The target is a thioredoxin family protein from a Candidatus Bathyarchaeota archaeon.

Target sequence: MGVNSEMNVKVEVIGVSPPCQRCKTTEENAKKAAEKLAPEGINVEITKLNVAAQETISKYGVLASPAIAINGVVKIMGKVPDASVIERLIRQSITS

Starting nanobody, numbered sequentially along the chain: QVQLQESGGGLVQPGGSLRLSCAASGRTFDLVVDSWFRQAPGKEREFVAVAWWDYGATFYADSVQGRFTVSRDDAKNTVYLQMNSLKPEDTAVYYCAIIVTYDGEPAERYWGQGTQVTVSS

Predicted starting complex, target first:
Amino acid sequence: MGVNSEMNVKVEVIGVSPPCQRCKTTEENAKKAAEKLAPEGINVEITKLNVAAQETISKYGVLASPAIAINGVVKIMGKVPDASVIERLIRQSITS
Amino acid sequence: QVQLQESGGGLVQPGGSLRLSCAASGRTFDLVVDSWFRQAPGKEREFVAVAWWDYGATFYADSVQGRFTVSRDDAKNTVYLQMNSLKPEDTAVYYCAIIVTYDGEPAERYWGQGTQVTVSS
Repeated sequence: MGVNSEMNVKVEVIGVSPPCQRCKTTEENAKKAAEKLAPEGINVEITKLNVAAQETISKYGVLASPAIAINGVVKIMGKVPDASVIERLIRQSITS
Repeated sequence: QVQLQESGGGLVQPGGSLRLSCAASGRTFDLVVDSWFRQAPGKEREFVAVAWWDYGATFYADSVQGRFTVSRDDAKNTVYLQMNSLKPEDTAVYYCAIIVTYDGEPAERYWGQGTQVTVSS
């Protein structure tokens, strides 16, 4: 069970609380991407952040909702990305 | 491309008021978020205020809550920070930052160049 490099990716789905439909769809699409990547040995941990929370603003500054951050870097904001777009962004984060 | 110009800074006595403006020019856009940050000498840039126009929400740093108000004038593509009851600790360079959308394109963030606010007796 040896793993040479970490294939763990942290994805933060950032939106309003309570979530609007765009926020819910973004989370669903992130989950779909994670499910597709799991058989390939890519472990995606999804967490949710409130765009208006002080923690989020301290970490990422002010963002438009919804937003996706991958391994601490905001990749998309202000648009609901398709699951395939999120999958591609996750793959790119591993190769760099 | 969008460019931002802050104005309205200057020297003011404690207890005074200033209204900062952040005027946008260039490409036509839809304003989604506007925010204000400040940086005092020797300190890190800190959050001051935000308005999420698409949700109708605002949020202010604890240090300015009740004293500062964000507003906008859509016709002028200008956002404002009203600063009341100013204190010496409010002295800083103030930056506006906006997030805009274009038809069919992802949201983009733009920063202003900053305007100096000095609160001194």

All structures and binding effects described here are computed rather than measured.

## Variant 1: V32L and A107G

In the binder, V32 of CDR1 grazes target A64, while A107 of CDR3 rests against target M77. Once V32L and A107G are introduced, the predicted interaction with the target strengthens.

L32 now sits against A64, and G107 forms a backbone-to-backbone hydrogen bond with M77, a strand residue. Binder D54 also gains a salt bridge to target R22, and binder P106 meets target I76. Leucine's longer reach may fill a gap, and glycine may let the loop approach the strand, although their contributions cannot be separated. This variant becomes the parent sequence, the design on which further mutations are made and against which they are judged.

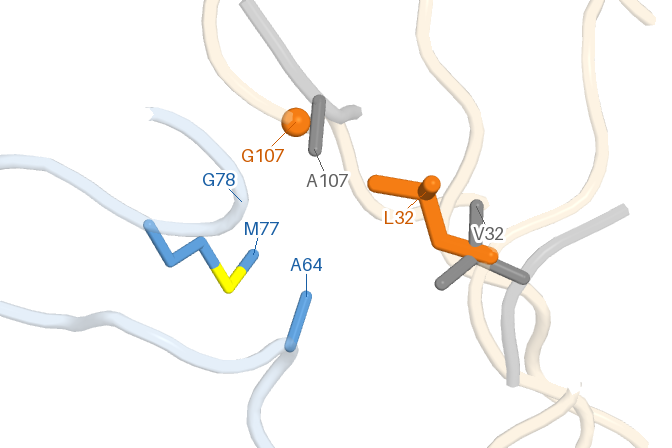
V32L and A107G near target A64, M77 and G78, with old side chains in gray, new ones in orange and target residues in blue. These views use one predicted model apiece and draw its polar contacts as dashes; only those that persist from model to model count as bonds in the text.

## Variant 2: W52M and R109M

W52 in CDR2 lies against target V51 and A52 and hydrogen-bonds to the backbone of L63. R109 in CDR3 bonds to the backbone of target V62 and leans on M77. The W52M/R109M variant is set against the parent sequence, and its predicted binding is inferior.

M52 retains only V51, M109 makes glancing contacts, and binder F59 shifts from target I57 to A52. Methionine has no side-chain NH to offer a backbone carbonyl, so the lost hydrogen bonds are a plausible cause.

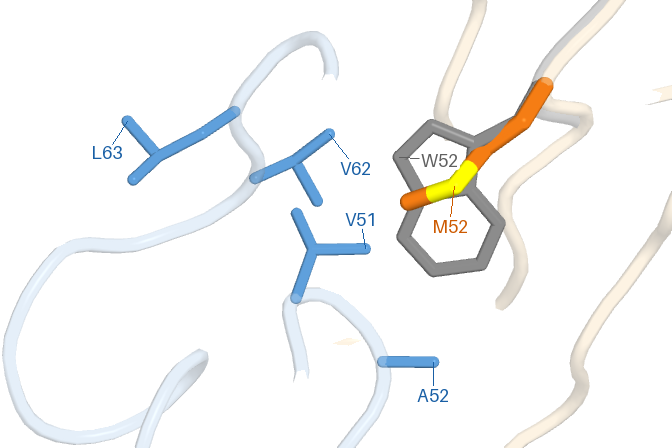
W52M beside target V51, A52, V62 and L63.

## Variant 3: L32I and I99L

Binder L32 touches target A64, and I99 in CDR3 contacts target L63, A64 and M77. The predicted verdict on L32I with I99L is greatly reduced binding.

The complex cannot be modelled with confidence, so the new contacts are unknown. Both mutations preserve size and hydrophobicity but move a branch point, which suggests that shape matters at one or both positions.

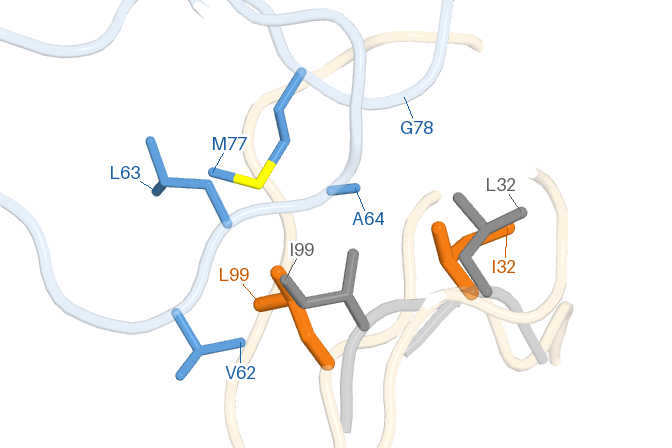
L32I and I99L with target L63, A64, M77 and their neighbors.

## Variant 4: T28S

T28 in CDR1 has no persistent contact with the target. Once T28S is introduced, the modelled interaction persists essentially unaltered.

S28 is likewise uninvolved, so removing a methyl group here probably matters little. The salt bridge from binder D54 to target R22 disappears without an evident penalty, hinting that it is dispensable. The parent sequence keeps T28.

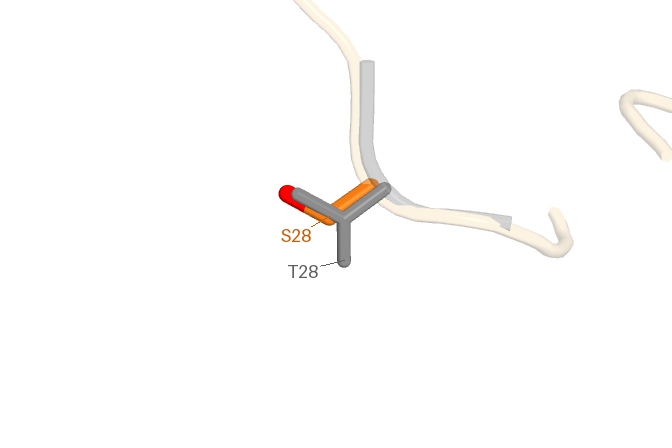
T28S, with no target residue close enough to be drawn.

## Variant 5: L32F and Y55F

Binder L32 rests on target A64, and Y55 in CDR2 lies against target V16 and V51. When the L32F/Y55F variant is compared with the parent sequence, its computed binding proves inferior.

F32 fails to hold A64, F55 contacts V16 and S65, and binder P106 loses a contact with target K79. A rigid ring may fit poorly where leucine sits, and phenylalanine at 55 lacks tyrosine's capacity for side-chain hydrogen bonding. Either could contribute.

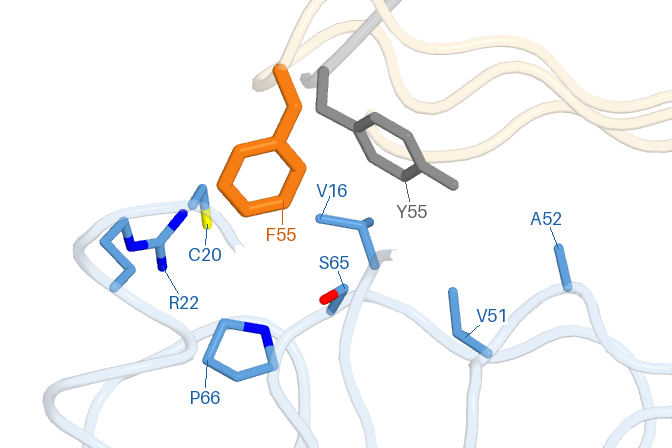
Y55F among target residues including V16, R22, V51 and S65.

## Variant 6: P106S and G107N

In CDR3, P106 contacts target I76 and K79, while G107 pairs with the backbone of target M77. For P106S with G107N, the predicted verdict is reduced binding.

S106 only brushes K79. N107 touches M77 and still bonds to its backbone, and new contacts join binder E105 to target K79 and binder F59 to target A52. These gains apparently fail to replace proline's nonpolar surface or the loop shape that proline and glycine allow.

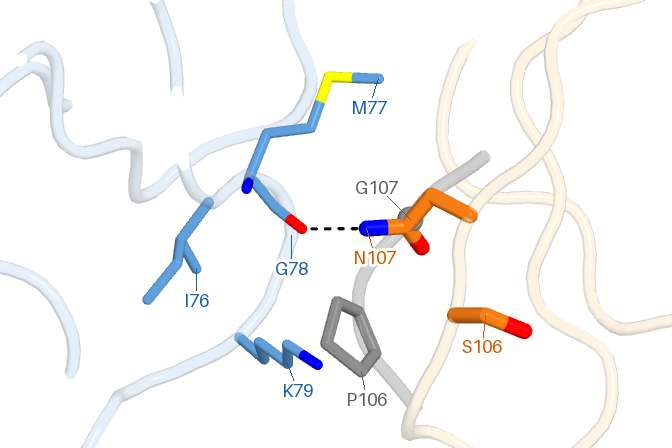
P106S and G107N alongside target I76, M77, G78 and K79.

## Variant 7: S35E

S35 in CDR1 sits against target V62, which binder F37, F47 and V50 also touch. With S35E in place, the predicted interaction weakens.

E35 still reaches V62, but binder F47 loses target I57 and V62, and binder F59 loses I57. A longer, charged side chain probably crowds this nonpolar cluster and is costly to shield from water.

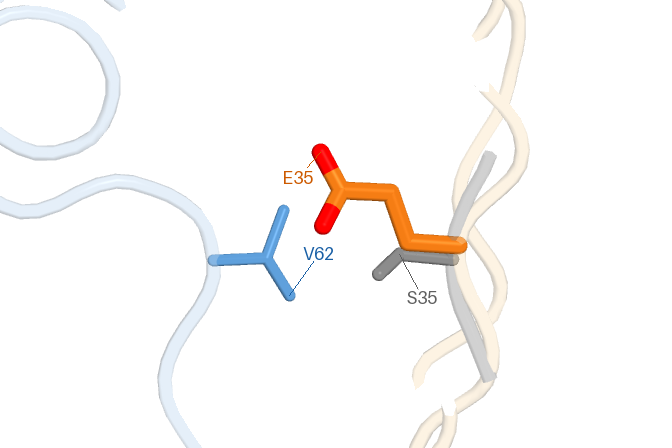
S35E next to target V62.

## Variant 8: W52V and G104W

Binder W52 engages target V51, A52 and the L63 backbone, whereas G104 in CDR3 just skims target K79. Set against the parent sequence, the W52V/G104W variant shows far inferior predicted binding.

No reliable arrangement of the complex emerges. Valine cannot supply tryptophan's broad surface or hydrogen bond, and a bulky residue at 104 could distort the loop, but neither effect is isolated.

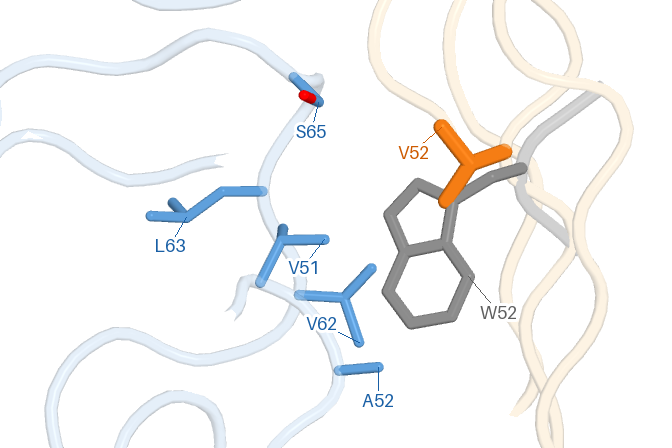
W52V near target V51, A52, V62, L63 and S65.

## Variant 9: V33Y and Y55W

V33 in CDR1 contacts target A64, and binder Y55 contacts target V16 and V51. The computed verdict on V33Y with Y55W is sharply reduced binding.

The binder's placement on the target is too uncertain to assign contacts. Both mutations enlarge a side chain that already touches the target, so crowding is a reasonable guess.

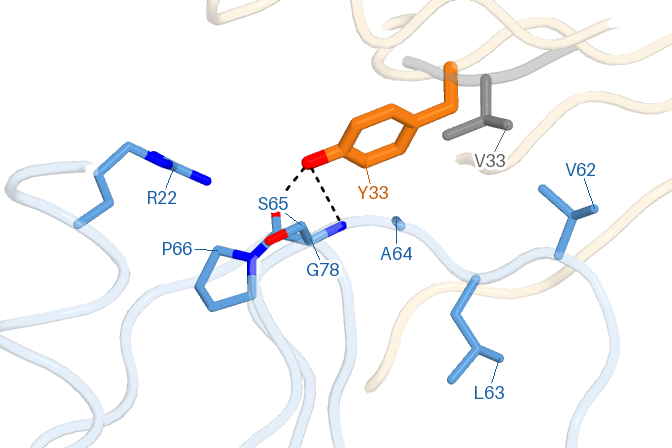
V33Y with nearby target residues, including L63, A64 and S65.

## Variant 10: V33F and F59V

Binder V33 touches target A64, while F59 in CDR2 lies against I57 in a target helix. Once V33F and F59V are introduced, the predicted interaction weakens greatly.

F33 spreads across target V62, L63 and A64, and V59 touches A52 instead of I57. CDR3 rearranges: I99 loses target L63 and A64, P106 trades target I76 for V74, T101 meets target M77, and D103 forms a salt bridge with target K79. The new ring may displace I99, while valine may be too short to reach I57. New contacts need not compensate for those they disrupt.

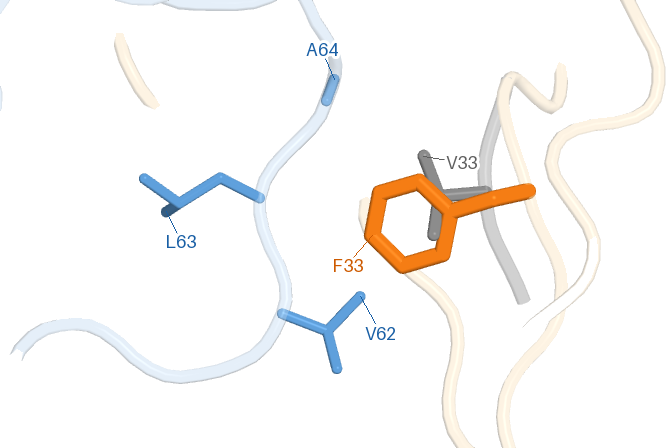
V33F beside target V62, L63 and A64.

## Variant 11: S35V

Binder S35 adjoins target V62. The S35V variant is set against the parent sequence, and its modelled binding is inferior.

V35 keeps that contact and nothing else changes, so the contacts do not explain the result. Valine would seem a natural partner for V62, but it may be too large for the space, or serine's hydroxyl may have a role within the binder.

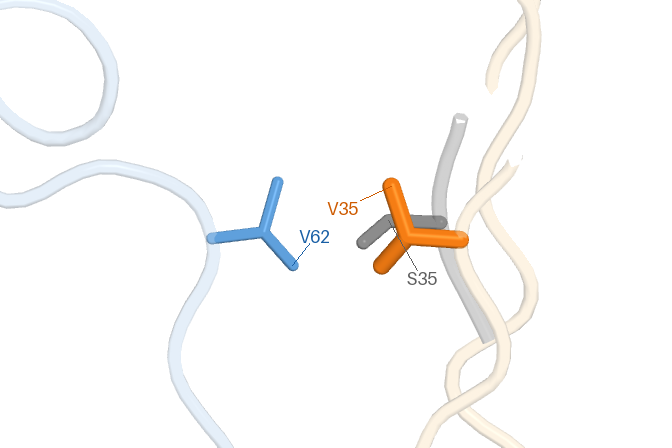
S35V next to target V62.

## Variant 12: S35T

This mutation keeps the hydroxyl of binder S35, beside target V62, and adds a methyl group. The verdict on S35T is reduced predicted binding.

T35 touches V62, as binder W52 now does, but binder F47 loses target I57. Since retaining the hydroxyl is not enough, limited room is the simplest explanation shared by glutamate, valine and threonine.

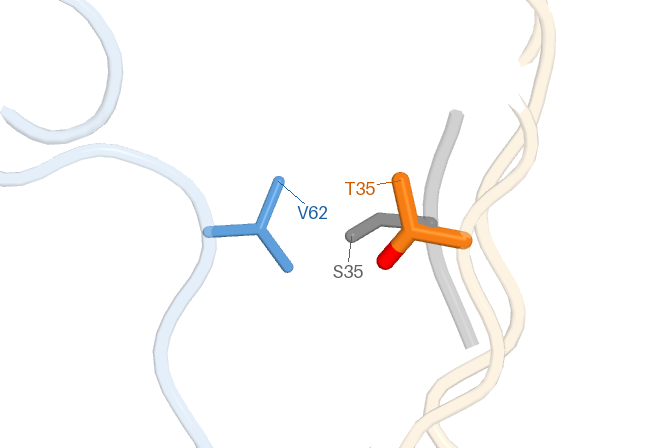
S35T next to target V62.

## Variant 13: E105W and G107M

E105 in CDR3 lightly touches target G78 and K79, and binder G107 bonds to the backbone of target M77. Once E105W and G107M are introduced, the computed interaction weakens markedly.

W105 finds no lasting partner, and M107 lies against M77 and G78 without the backbone hydrogen bond. Binder P106 loses target I76 and K79, and binder L32 loses target A64. The added bulk probably prevents the loop from lying close along the target strand.

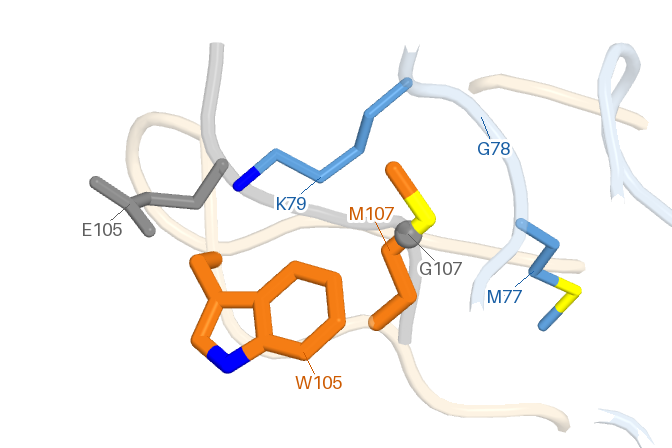
E105W and G107M alongside target M77, G78 and K79.

## Variant 14: D34S and E105G

D34 in CDR1 has no regular target partner, and binder E105 only grazes target G78 and K79. The D34S/E105G variant is compared with the parent sequence, and its predicted binding is superior.

S34 and G105 repeat the pattern of the residues they replace, and binder P106 loses target K79, so the contacts offer no explanation. Removing negative charge or easing loop strain might help, through either mutation. Both are carried into the new parent sequence.

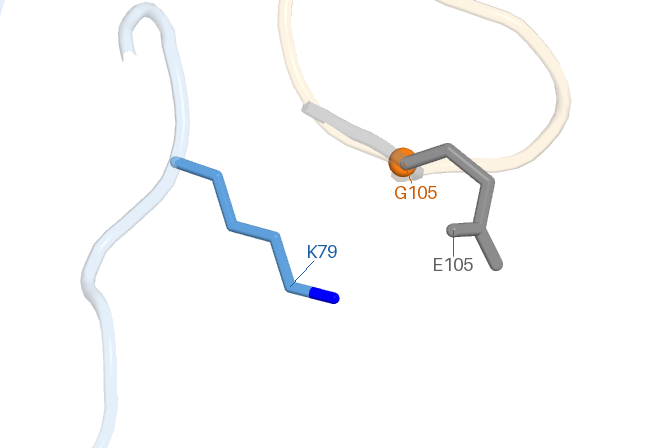
E105G near target K79.

## Variant 15: A57L

A57 in the binder's CDR2 makes no sustained contact with the target. The predicted verdict on A57L is improved binding.

L57 just reaches target V16. The longer nonpolar side chain may extend the edge of the interface, although so light a contact is only a tentative explanation. A57L joins the parent sequence.

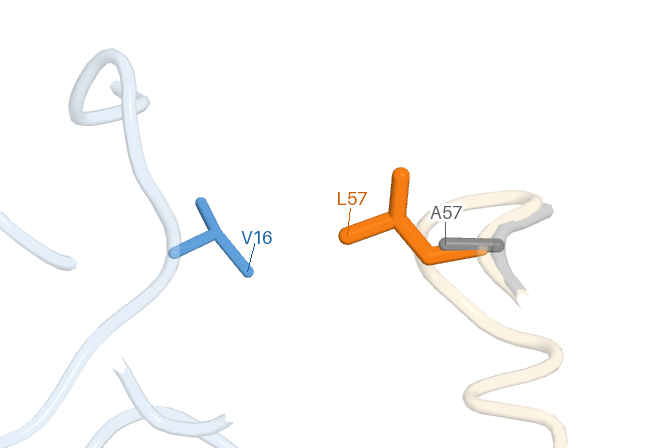
A57L near target V16.

## Variant 16: W52P and G107D

Binder W52 covers target V51 and A52 and bonds to the L63 backbone, while binder G107 bonds to the backbone of target M77. With W52P and G107D introduced, the predicted interaction weakens severely.

The modelled complex is too uncertain to interpret. Proline removes the indole ring and constrains CDR2, while aspartate adds bulk and charge where CDR3 closely approaches the target. Either could be disruptive.

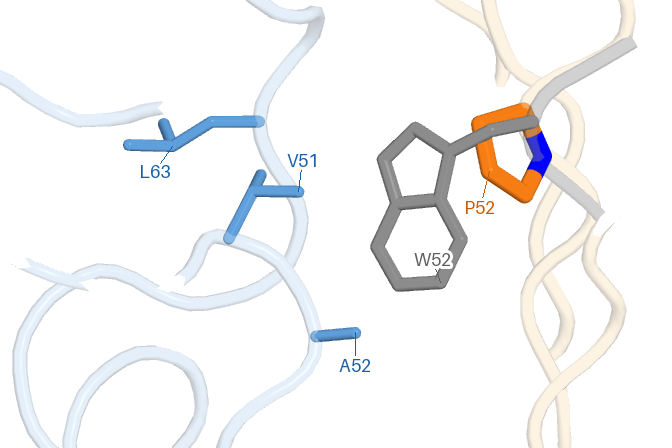
W52P near target V51, A52 and L63, with the variant laid onto the pose of the parent sequence.

## Variant 17: V50I and R109N

V50 in CDR2 touches target V62, and binder R109 bonds to the V62 backbone while resting on target M77. Set against the parent sequence, the V50I/R109N variant has inferior computed binding.

I50 reaches target I57 as well as V62, and binder P106 regains target K79. However, binder F47 loses V62, and N109 no longer engages the target. Asparagine is probably too short to stand in for arginine, and isoleucine may crowd F47.

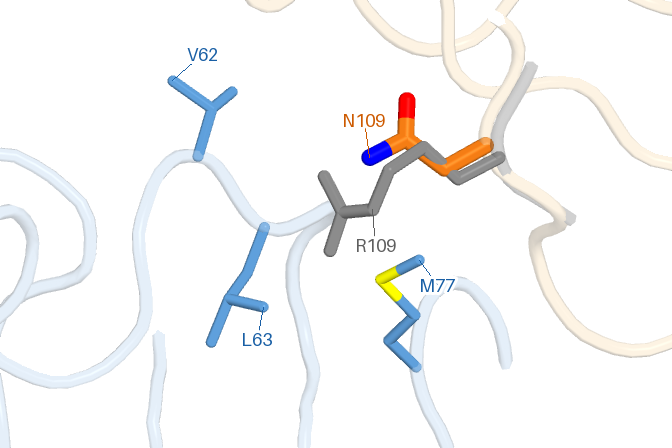
R109N near target V62, L63 and M77.

## Variant 18: S35K

Binder S35 remains against target V62 in the parent sequence. The predicted verdict on S35K is greatly reduced binding.

K35 and binder W52 touch V62, but binder F37 and F47 both lose it, and F47 also loses target I57. A long, charged side chain again appears to pry the nonpolar cluster apart. With both charges and both small branched residues disfavored, serine's compactness is its likeliest advantage.

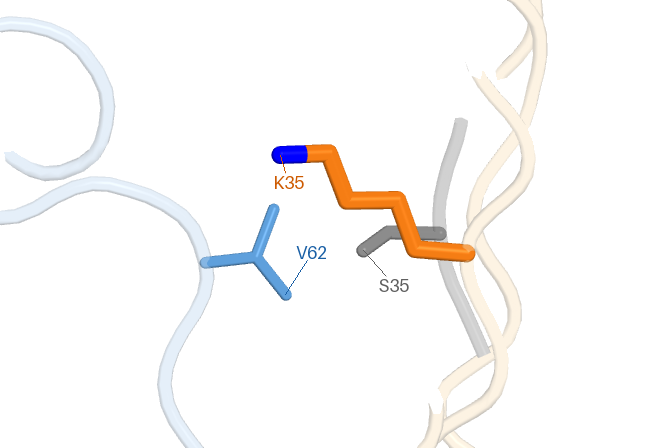
S35K next to target V62.

## What this target wants from a binder

The best design is variant 15, which carries V32L, D34S, A57L, E105G and A107G. It is predicted to bind far better than the starting nanobody, and its interface is modelled with confidence.

Final sequence: QVQLQESGGGLVQPGGSLRLSCAASGRTFDLLVSSWFRQAPGKEREFVAVAWWDYGLTFYADSVQGRFTVSRDDAKNTVYLQMNSLKPEDTAVYYCAIIVTYDGGPGERYWGQGTQVTVSS

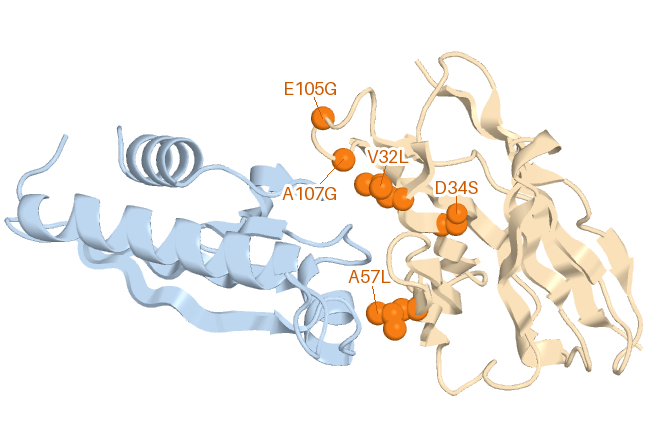
The final complex, with the target in pale blue, the binder in pale orange and side chains that differ from the start as orange spheres.

The predictions favor a closely fitted, largely nonpolar surface around target V62, L63 and A64. Binder V33, V50 and I99 supply aliphatic side chains, framework F37 and F47 add aromatic rings against V62, and F47 and F59 cover target I57. The clearest single-position preference is for small serine at 35, where every replacement tested lowers predicted binding.

They also favor groups that can hydrogen-bond to the target's backbone: the indole of W52 at L63, the long side chain of R109 at V62, and the backbone of G107 at M77, with P106 resting on target I76. Every variant that replaces W52, R109 or G107 fares worse, though always with a second mutation present. In the final model, binder Y55 contacts target V16, C20 and S65 and hydrogen-bonds to R22 and S65, while binder D54 forms a possibly dispensable salt bridge with R22.

The predicted gains come from modest changes around this core: leucine at 32 with glycine at 107, serine at 34 with glycine at 105, and leucine at 57. The predictions argue against added bulk or charge at 35 and, less certainly because the mutations are paired, against aromatic rings at 32 and 33, reshaping I99, and large side chains along positions 104 to 107.